A nanobody against a Clostridium Fur family transcriptional regulator

The surface that this nanobody covers on its target, a Fur family transcriptional regulator from Clostridium, has two neighbouring parts. One is a loop and its flanking helices near the start of the chain, which display positively charged side chains among polar and nonpolar ones. The other is a helix further along, whose face mixes asparagines with aliphatic residues.

The target sequence is: MDVSNKDIKEFLLKNNIKATENRIKIMKYLMTLNEHPTAEEIYNGLIDKLPTLSRTTVYNTLNIFKAAKLIKTVSVGEREVRYDINKINHGHFKCEKCGEIINFPIEFEKISIDMLKGCKINDQYISFKGICTKCLNNIDES

The starting binder, a VHH of 114 residues, is: QVQLQESGGGLVQAGGSLRLSCAASGSIDDDTEMGWYRQAPGKQREFVAISWDEYTNLAGSVKGRFTISRDNAKNTVYLQMNSLEPEDTAVYYCNVLEDDVGYWGQGTQVTVSA

Modelled complex:
């Protein structure tokens, strides 16, 4: 995803968050990475370009984004907290052998939730666990 | 430059309520973000609640129990804390963001006893 600072500023403002430089850079890091970083990984990825950035600022920025529902924690049985942007049509697969996480598109509106009619749904996500093709190829070769 | 003075901290029993106030000096307008952070012993200072323009944002751990409000005529932000738990024990700091510069108060101690 190729995202400019102007686009990120507008996205934050549209979602009622004041767009400071630290917030723009942290959100850009999340949007341009195809991985699910921890807060420490985000800090280490940005400190060279933002030398006044503190770990506390990263942690609190992520919590502000999470409270505004712009990001989610990735809950795939990991002990450490990992973050991803809150994309409407996005699911996760985790390989139980190598730990690789694969994002894939999904249309939540096409999933039948008729059994939940009348419920207030505050959050939703889809996650699969299994063995990825790379790990299956290694098993087949043995 | 912004000077901040917090008040309203103290000792309260679990389940009780406190209201924190923070008065800011200088030029504060609707574009100024004001908010509350807290720091328990041995932990990092953490986001509790922020207010910017007409918008508010609260940490998940306090949502439904805490409310942030502001009185722009008095340059004051308030944190109403209800249903207090011992885990809410911390020094609470007022914060103001002005032109991407953060200003902090000296903090007010909140202690919640079991």
């Amino acid at each position: 995803m190729d995202v400019s600072n102007k686009d990120i500023k507008e996205f934050l403002l549209k979602n009622n968050i004041k767009a400071t430089e630290n917030r723009i850079k942290i959100m850009k890091y999340l949007m341009t990475l195809n991985e699910h970083p921890t807060a420490e990984e985000i800090y280490n990825g940005l400190i060279d370009k933002l030398p006044t950035l503190s770990r506390t600022t990263v942690y609190n920025t992520l919590n502000i984004f999470k409270a505004a529902k712009l990001i989610k924690t990735v809950s795939v049985g990991e002990r450490e907290v990992r973050y991803d942007i809150n994309k409407i049509n996005h699911g996760h697969f985790k390989c139980e052998k190598c730990g690789e996480i694969i994002n894939f598109p999904i249309e939540f509106e096409k999933i039948s939730i008729d059994m939940l009619k009348g419920c207030k749904i505050n959050d939703q996500y889809i996650s699969f666990k299994g063995i990825c093709t790379k790990c299956l190829n290694n098993i087949d070769e043995s | 430059q912004v000077q901040l003075q917090e008040s309203g901290g103290g000792l309260v029993q679990a389940g009780g309520s406190l209201r924190l106030s923070c008065a800011a000096s200088g030029s504060i307008d609707d574009d100024t973000e004001m908010g509350w952070y807290r720091q328990a012993p041995g932990k990092q200072r953490e986001f509790v609640a922020i207010s910017w323009d007409e918008y508010t944002n609260l940490a998940g751990s306090v949502k439904g129990r805490f409310t942030i409000s502001r009185d722009n005529a008095k340059n004051t932000v308030y944190l109403q804390m209800n249903s207090l738990e011992p885990e809410d024990t911390a020094v609470y700091y007022c914060n103001v963001l002005e032109d991407d510069v953060g200003y902090w108060g000296q903090g007010t101690q909140v202690t919640v006893s079991a």

Residues are numbered sequentially along each chain, without an antibody numbering scheme. All structures and binding outcomes described here are computed, and none comes from an experiment.

In the starting model, the binder's framework residues Tyr37, Arg45 and Phe47 gather around target Asn60, with Phe47 also covering target Asn63, Ile64 and Ala67. In CDR1, Asp31 and Glu33 form salt bridges with target Lys18 and Arg23, respectively. CDR2 spans both parts of the site: Ile50 and Asn57 meet the helix around target Ile64, while Trp52 and Tyr55 lie against the loop around target Asn16. In CDR3, Asp100 rests on target Thr20. Each mutant is made from, and compared with, the best design so far, called the parent sequence.

1. With D53E in CDR2 and G102D in CDR3, the binder is predicted to bind the target more avidly. Neither position has a steady target contact before or after, so the contacts do not explain the gain, and neither edit can be credited alone. Both are carried forward in the new parent sequence.

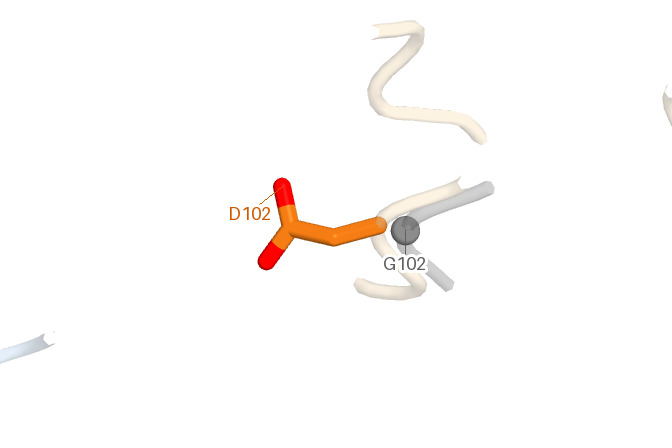
The G102D edit, with the old residue gray and the new one orange; target residues, blue in the close-ups, are too distant to appear here. Each close-up shows one of several predicted models, with close polar atoms joined by dashes; the text goes by what most predictions agree on, which may be fewer bonds.

2. D31W, when placed in the parent sequence, shifts predicted binding unfavorably. Binder Trp31 keeps the backbone hydrogen bond to target Lys18 but cannot form the salt bridge, and binder Asp100 gains a hydrogen bond to the backbone of target Glu21. Either the lost charge or the bulky indole could be responsible. The edit is not kept.

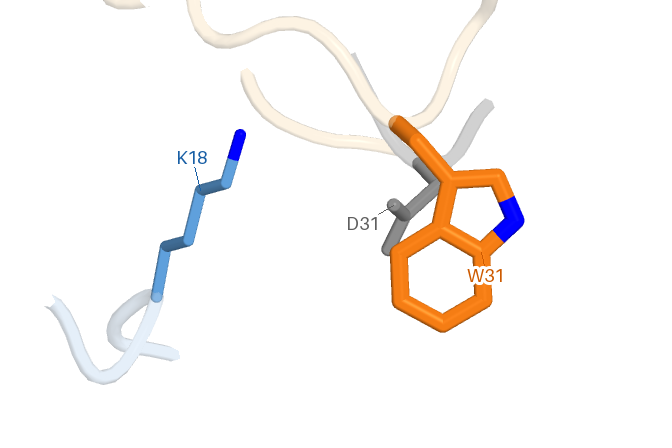
The D31W edit beside target Lys18.

3. I50V with L97V renders the modelled binder far less potent at binding the target. In the parent sequence, binder Ile50 lies against target Ile64, and Leu97 of CDR3 against target Thr20. The shorter Val50 loses its contact, while Val97 only grazes target Thr20 and Arg23. The salt bridge from binder Asp31 also disappears. New hydrogen bonds, from binder Asn57 to the backbone of target Asn16 and from binder Asp100 to target Thr20 and Asn22, evidently do not compensate, and the pair is dropped.

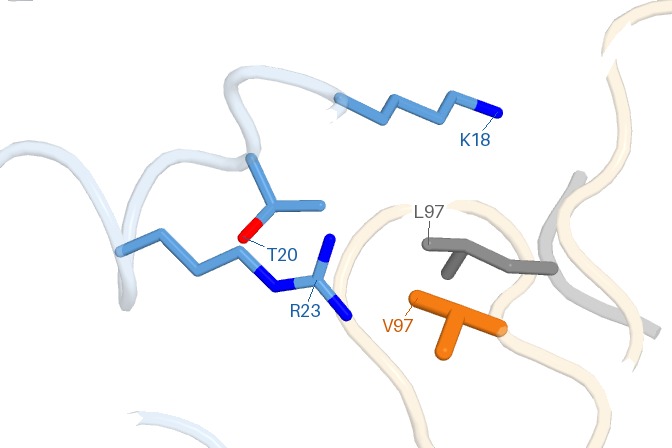
The L97V edit with target Lys18, Thr20 and Arg23.

4. For predicted binding, N57Y with L97W is strongly detrimental. In the parent sequence, binder Asn57 lightly brushes target Ile17, Ile64, Ala67 and Ala68, and binder Leu97 meets target Thr20. The mutant cannot be placed reliably on the target, so its contacts are unknown. Large aromatic rings may crowd either site, and neither edit is retained.

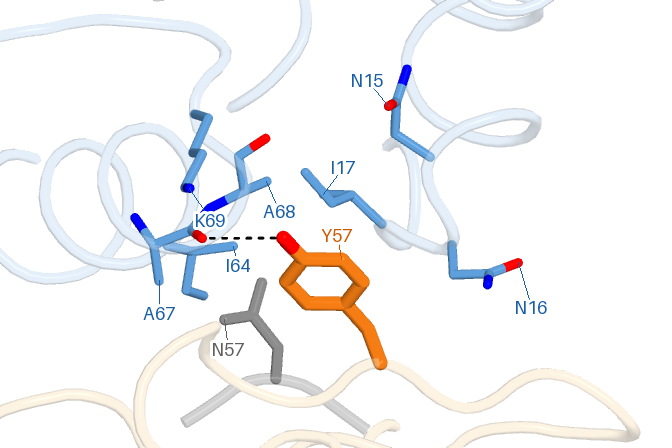
The N57Y edit among target residues including Asn16, Ile17, Ile64 and Ala67.

5. The computed grip of the mutant carrying D31N and D100L loosens greatly. These edits remove two negative charges from the binder, one paired with target Lys18 and one beside target Thr20. No dependable binding arrangement emerges, and the loss cannot be divided between the edits. The parent sequence stands.

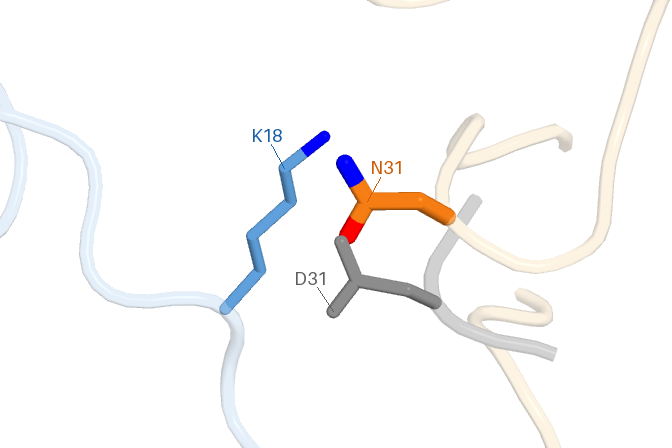
The D31N edit beside target Lys18.

6. With D31W and L97F, the binder is expected to bind much less avidly. Aromatic rings replace the side chains that meet target Lys18 and Thr20, and the model no longer settles on a trustworthy complex. Since D31W alone costs less, Phe97 probably adds to the damage, perhaps because a rigid ring fits poorly in leucine's place. Both edits are discarded.

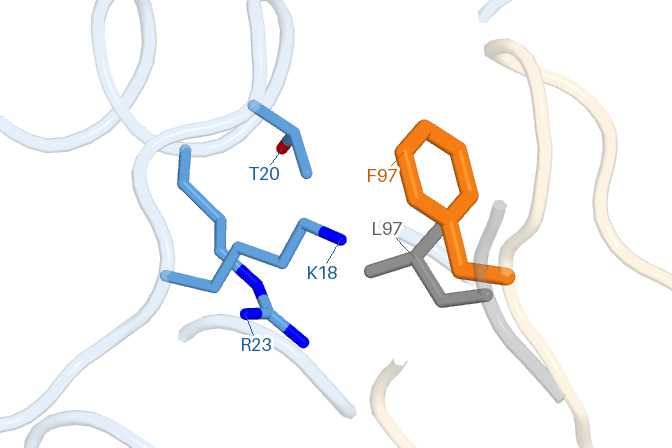
The L97F edit near target Lys18, Thr20 and Arg23, with the mutant laid onto the earlier design's pose.

7. Placed alone in the parent sequence, L97T moves predicted binding in the unfavorable direction. Binder Leu97 lies against target Thr20, whereas Thr97 makes no lasting contact. Threonine is shorter, more polar and branched nearer the backbone, which suggests that leucine's nonpolar reach matters here. Leucine stays.

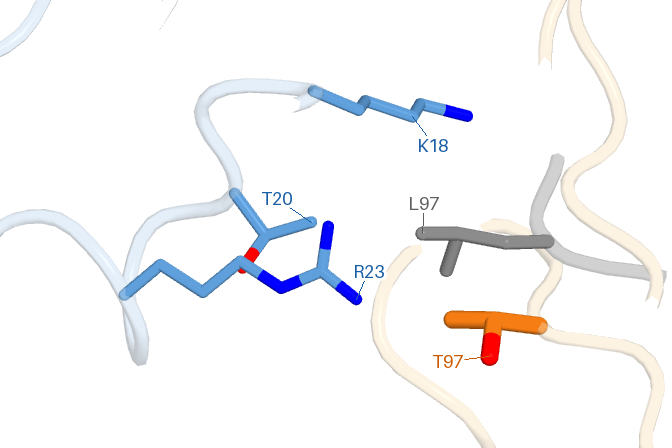
The L97T edit with target Lys18, Thr20 and Arg23.

8. W52L renders the binder far less potent in predicted binding. Binder Trp52 spreads across target Leu13, Asn16, Ile17 and Lys18, and with leucine the binder's placement becomes uncertain. Leucine is also hydrophobic, so the likely requirement is the broad, flat indole, which can cover several residues at once. Tryptophan is retained.

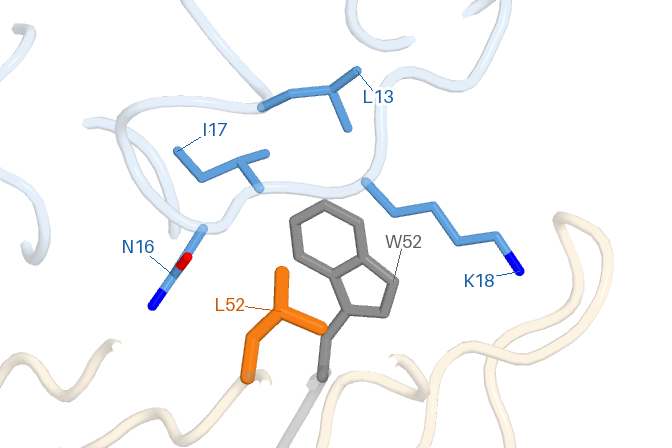
The W52L edit with target Leu13, Asn16, Ile17 and Lys18.

9. For modelled binding, E33Q with N57V is severely detrimental. Glutamine preserves the approximate shape of binder Glu33 but lacks the charge that pairs with target Arg23. Valine puts a branched nonpolar group where binder Asn57 skims the target. With no reliable structure for the mutant and two edits at once, the cause stays unresolved, and the pair is set aside.

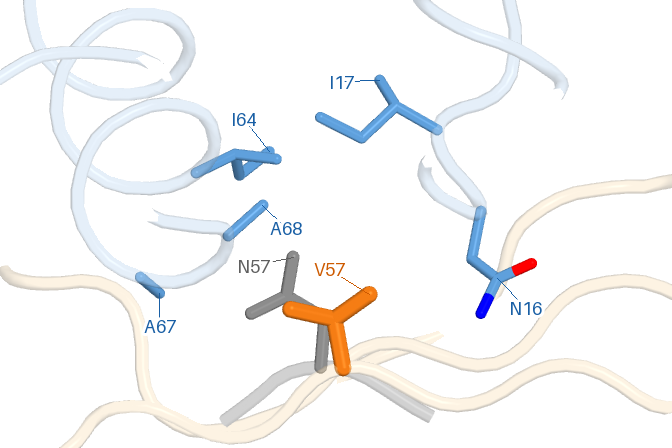
The N57V edit with target Asn16, Ile17, Ile64, Ala67 and Ala68.

10. With L97N and D100L together, the predicted grip on the target loosens sharply. Both CDR3 positions touch target Thr20 in the parent sequence, and neither holds a steady contact afterwards. The salt bridge between binder Asp31 and target Lys18 is lost too, suggesting that the disturbance extends to CDR1. Neither edit goes forward.

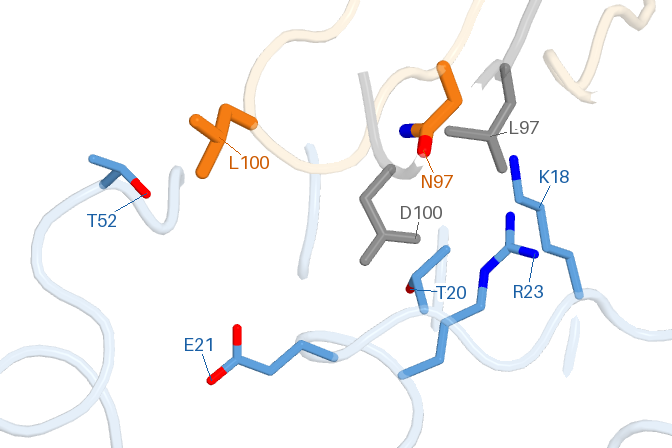
The L97N and D100L edits with target Lys18, Thr20, Glu21, Arg23 and Thr52.

11. With D31Q, the binder is predicted to bind about as well as before. Binder Gln31 retains the backbone hydrogen bond to target Lys18 and gives up the salt bridge, just as Trp31 does. The salt bridge therefore appears dispensable, and tryptophan's penalty more plausibly reflects its bulk or nonpolar character. With no clear gain, the parent sequence keeps Asp31.

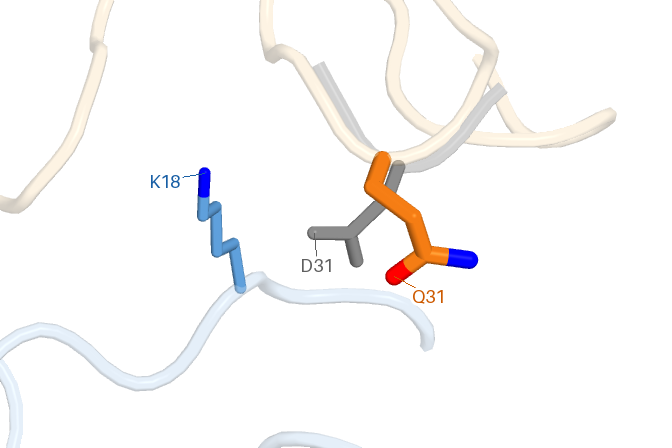
The D31Q edit beside target Lys18.

12. E33L, introduced into the parent sequence, shifts computed binding very unfavorably. Leucine cannot reproduce the salt bridge from binder Glu33 to target Arg23, and the mutant finds no convincing position on the target. This single edit suggests that the arginine needs an acidic partner, a reading consistent with the earlier mutant containing E33Q. The two salt bridges of CDR1 thus seem unequal in value. Glu33 stays.

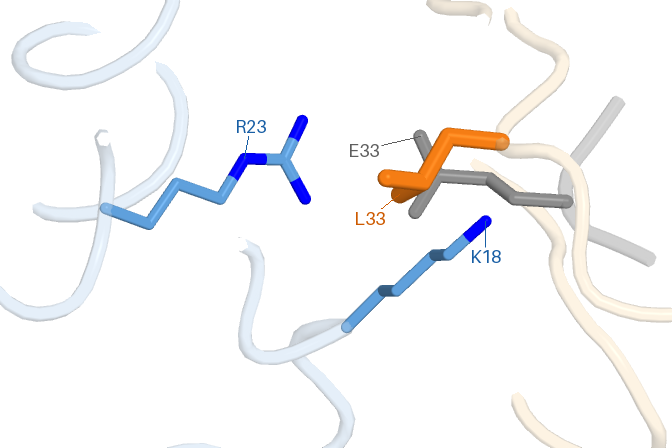
The E33L edit with target Lys18 and Arg23.

13. I50V alone leaves the modelled binder less potent at binding the target. Removing one carbon ends the contact with target Ile64. Binder Asp31 again loses its salt bridge, while binder Asp100 gains hydrogen bonds to target Thr20 and the backbone of target Asn22, against which it also settles. These distant changes suggest that the binder shifts on its site. The loss is smaller than in the third mutant, implying that L97V adds a cost there. The edit is dropped.

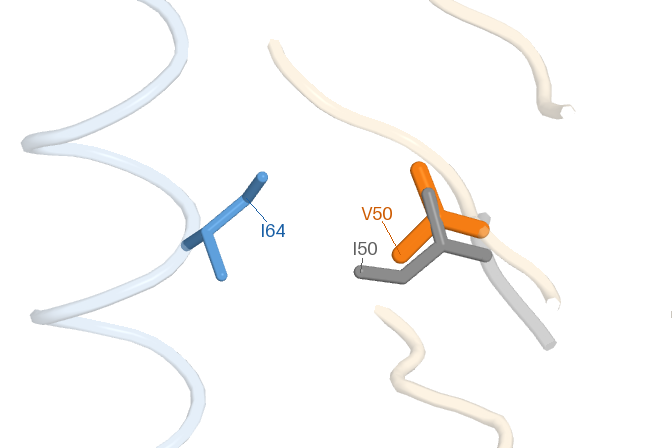
The I50V edit beside target Ile64.

14. For predicted binding, Y55L is detrimental. Binder Leu55 still lies against target Asn16, as tyrosine does, so the contacts alone do not explain the result. One possibility is that a purely hydrocarbon side chain is a poorer neighbour for the polar amide. The parent sequence is unchanged.

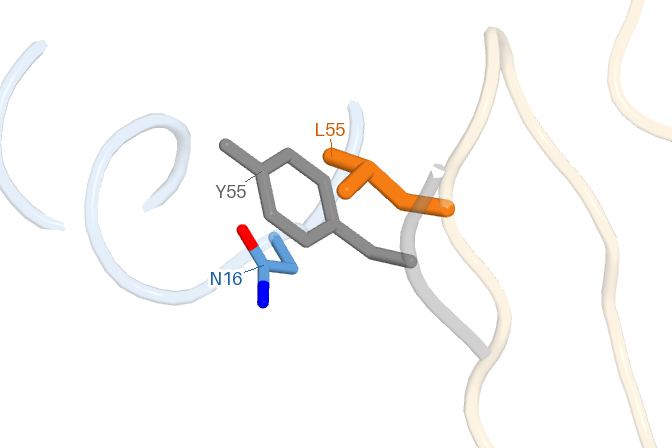
The Y55L edit beside target Asn16.

15. The modelled grip of the D100H mutant loosens. Binder Asp100 rests on target Thr20, whereas His100 has no persistent target contact. Leucine also loses this contact in the tenth mutant, so aspartate's compact shape or its charge may help CDR3 sit against the target. Aspartate is kept.

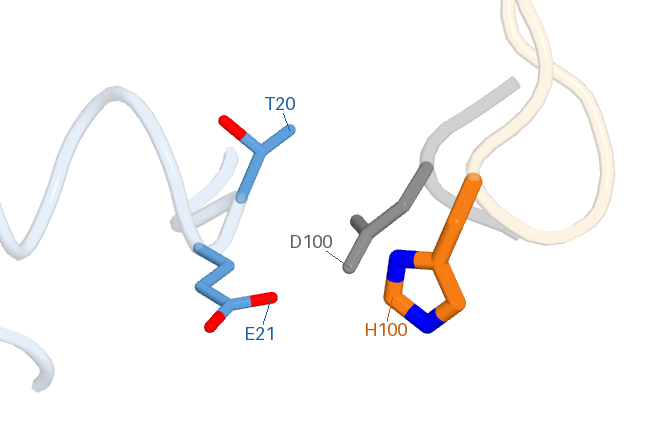
The D100H edit with target Thr20 and Glu21.

16. With Y55E and L97F, the binder is expected to bind far less avidly. The edits introduce a charge at the position facing target Asn16 and a ring at the one facing target Thr20, and the resulting complex is too uncertain to interpret. L97F also occurs in the sixth mutant, which makes it a suspect, but the effect of Glu55 alone is unknown. Both are discarded.

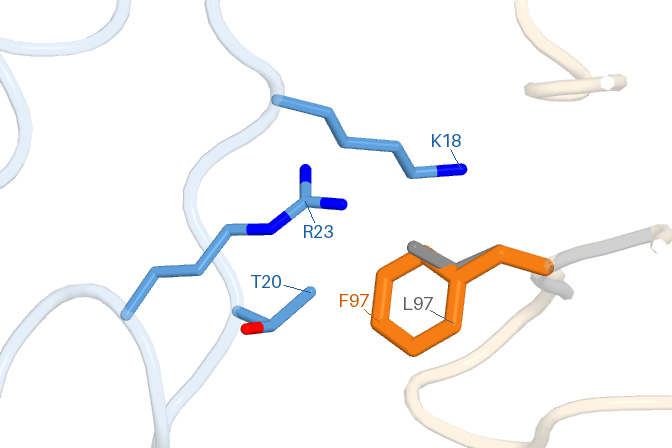
The L97F edit with target Lys18, Thr20 and Arg23, after this mutant is laid onto the earlier design's pose.

17. Y55S, when placed in the parent sequence, shifts predicted binding favorably. Binder Ser55 maintains the contact with target Asn16 and adds a hydrogen bond to it. Serine holds its hydroxyl close to the backbone, apparently well placed for the amide, whereas tyrosine carries its hydroxyl much farther out and leucine has none. The edit is carried forward.

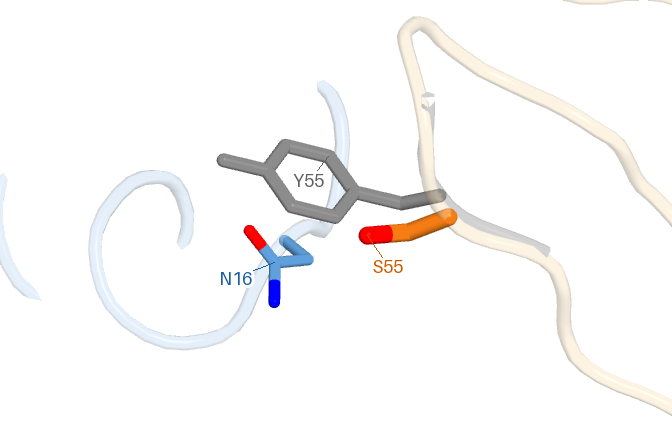
The Y55S edit beside target Asn16.

The best design combines D53E, Y55S and G102D. It is predicted to bind better than the starting nanobody, with moderate confidence in the modelled interface.

Its sequence is: QVQLQESGGGLVQAGGSLRLSCAASGSIDDDTEMGWYRQAPGKQREFVAISWEESTNLAGSVKGRFTISRDNAKNTVYLQMNSLEPEDTAVYYCNVLEDDVDYWGQGTQVTVSA

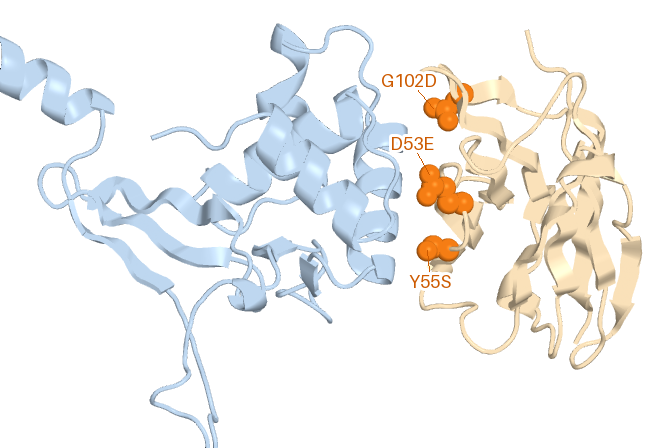
The whole final complex, with the target pale blue, the binder pale orange and the side chains that differ from the start shown as orange spheres.

In this model, binder Tyr37, Arg45 and Phe47 still meet the helix around target Asn60, and binder Gln44 hydrogen bonds to target Thr56 and lies against target Tyr59. No mutant tests these framework positions, so their preferences are unknown. The predictions favor keeping binder Glu53 and Asp102 as a pair, although neither has a steady target contact.

At the interface, the predictions most strongly favor a broad aromatic side chain at binder position 52, covering target Leu13 and Asn16 to Lys18, and an acidic one at position 33, facing target Arg23. They also favor the full aliphatic reach of binder Ile50 and Leu97 toward target Ile64 and Thr20, a small hydrogen-bonding side chain at binder position 55, and aspartate at position 100, despite the nearby like charge of target Glu21. Binder position 31 accepts aspartate or glutamine. The predictions disfavor shortening binder residues 50 or 97, leucine at 33, 52 or 55, tryptophan at 31 and histidine at 100. Aromatic rings at 97 and replacements of binder Asn57 also warrant caution, though the evidence against them comes only from paired edits.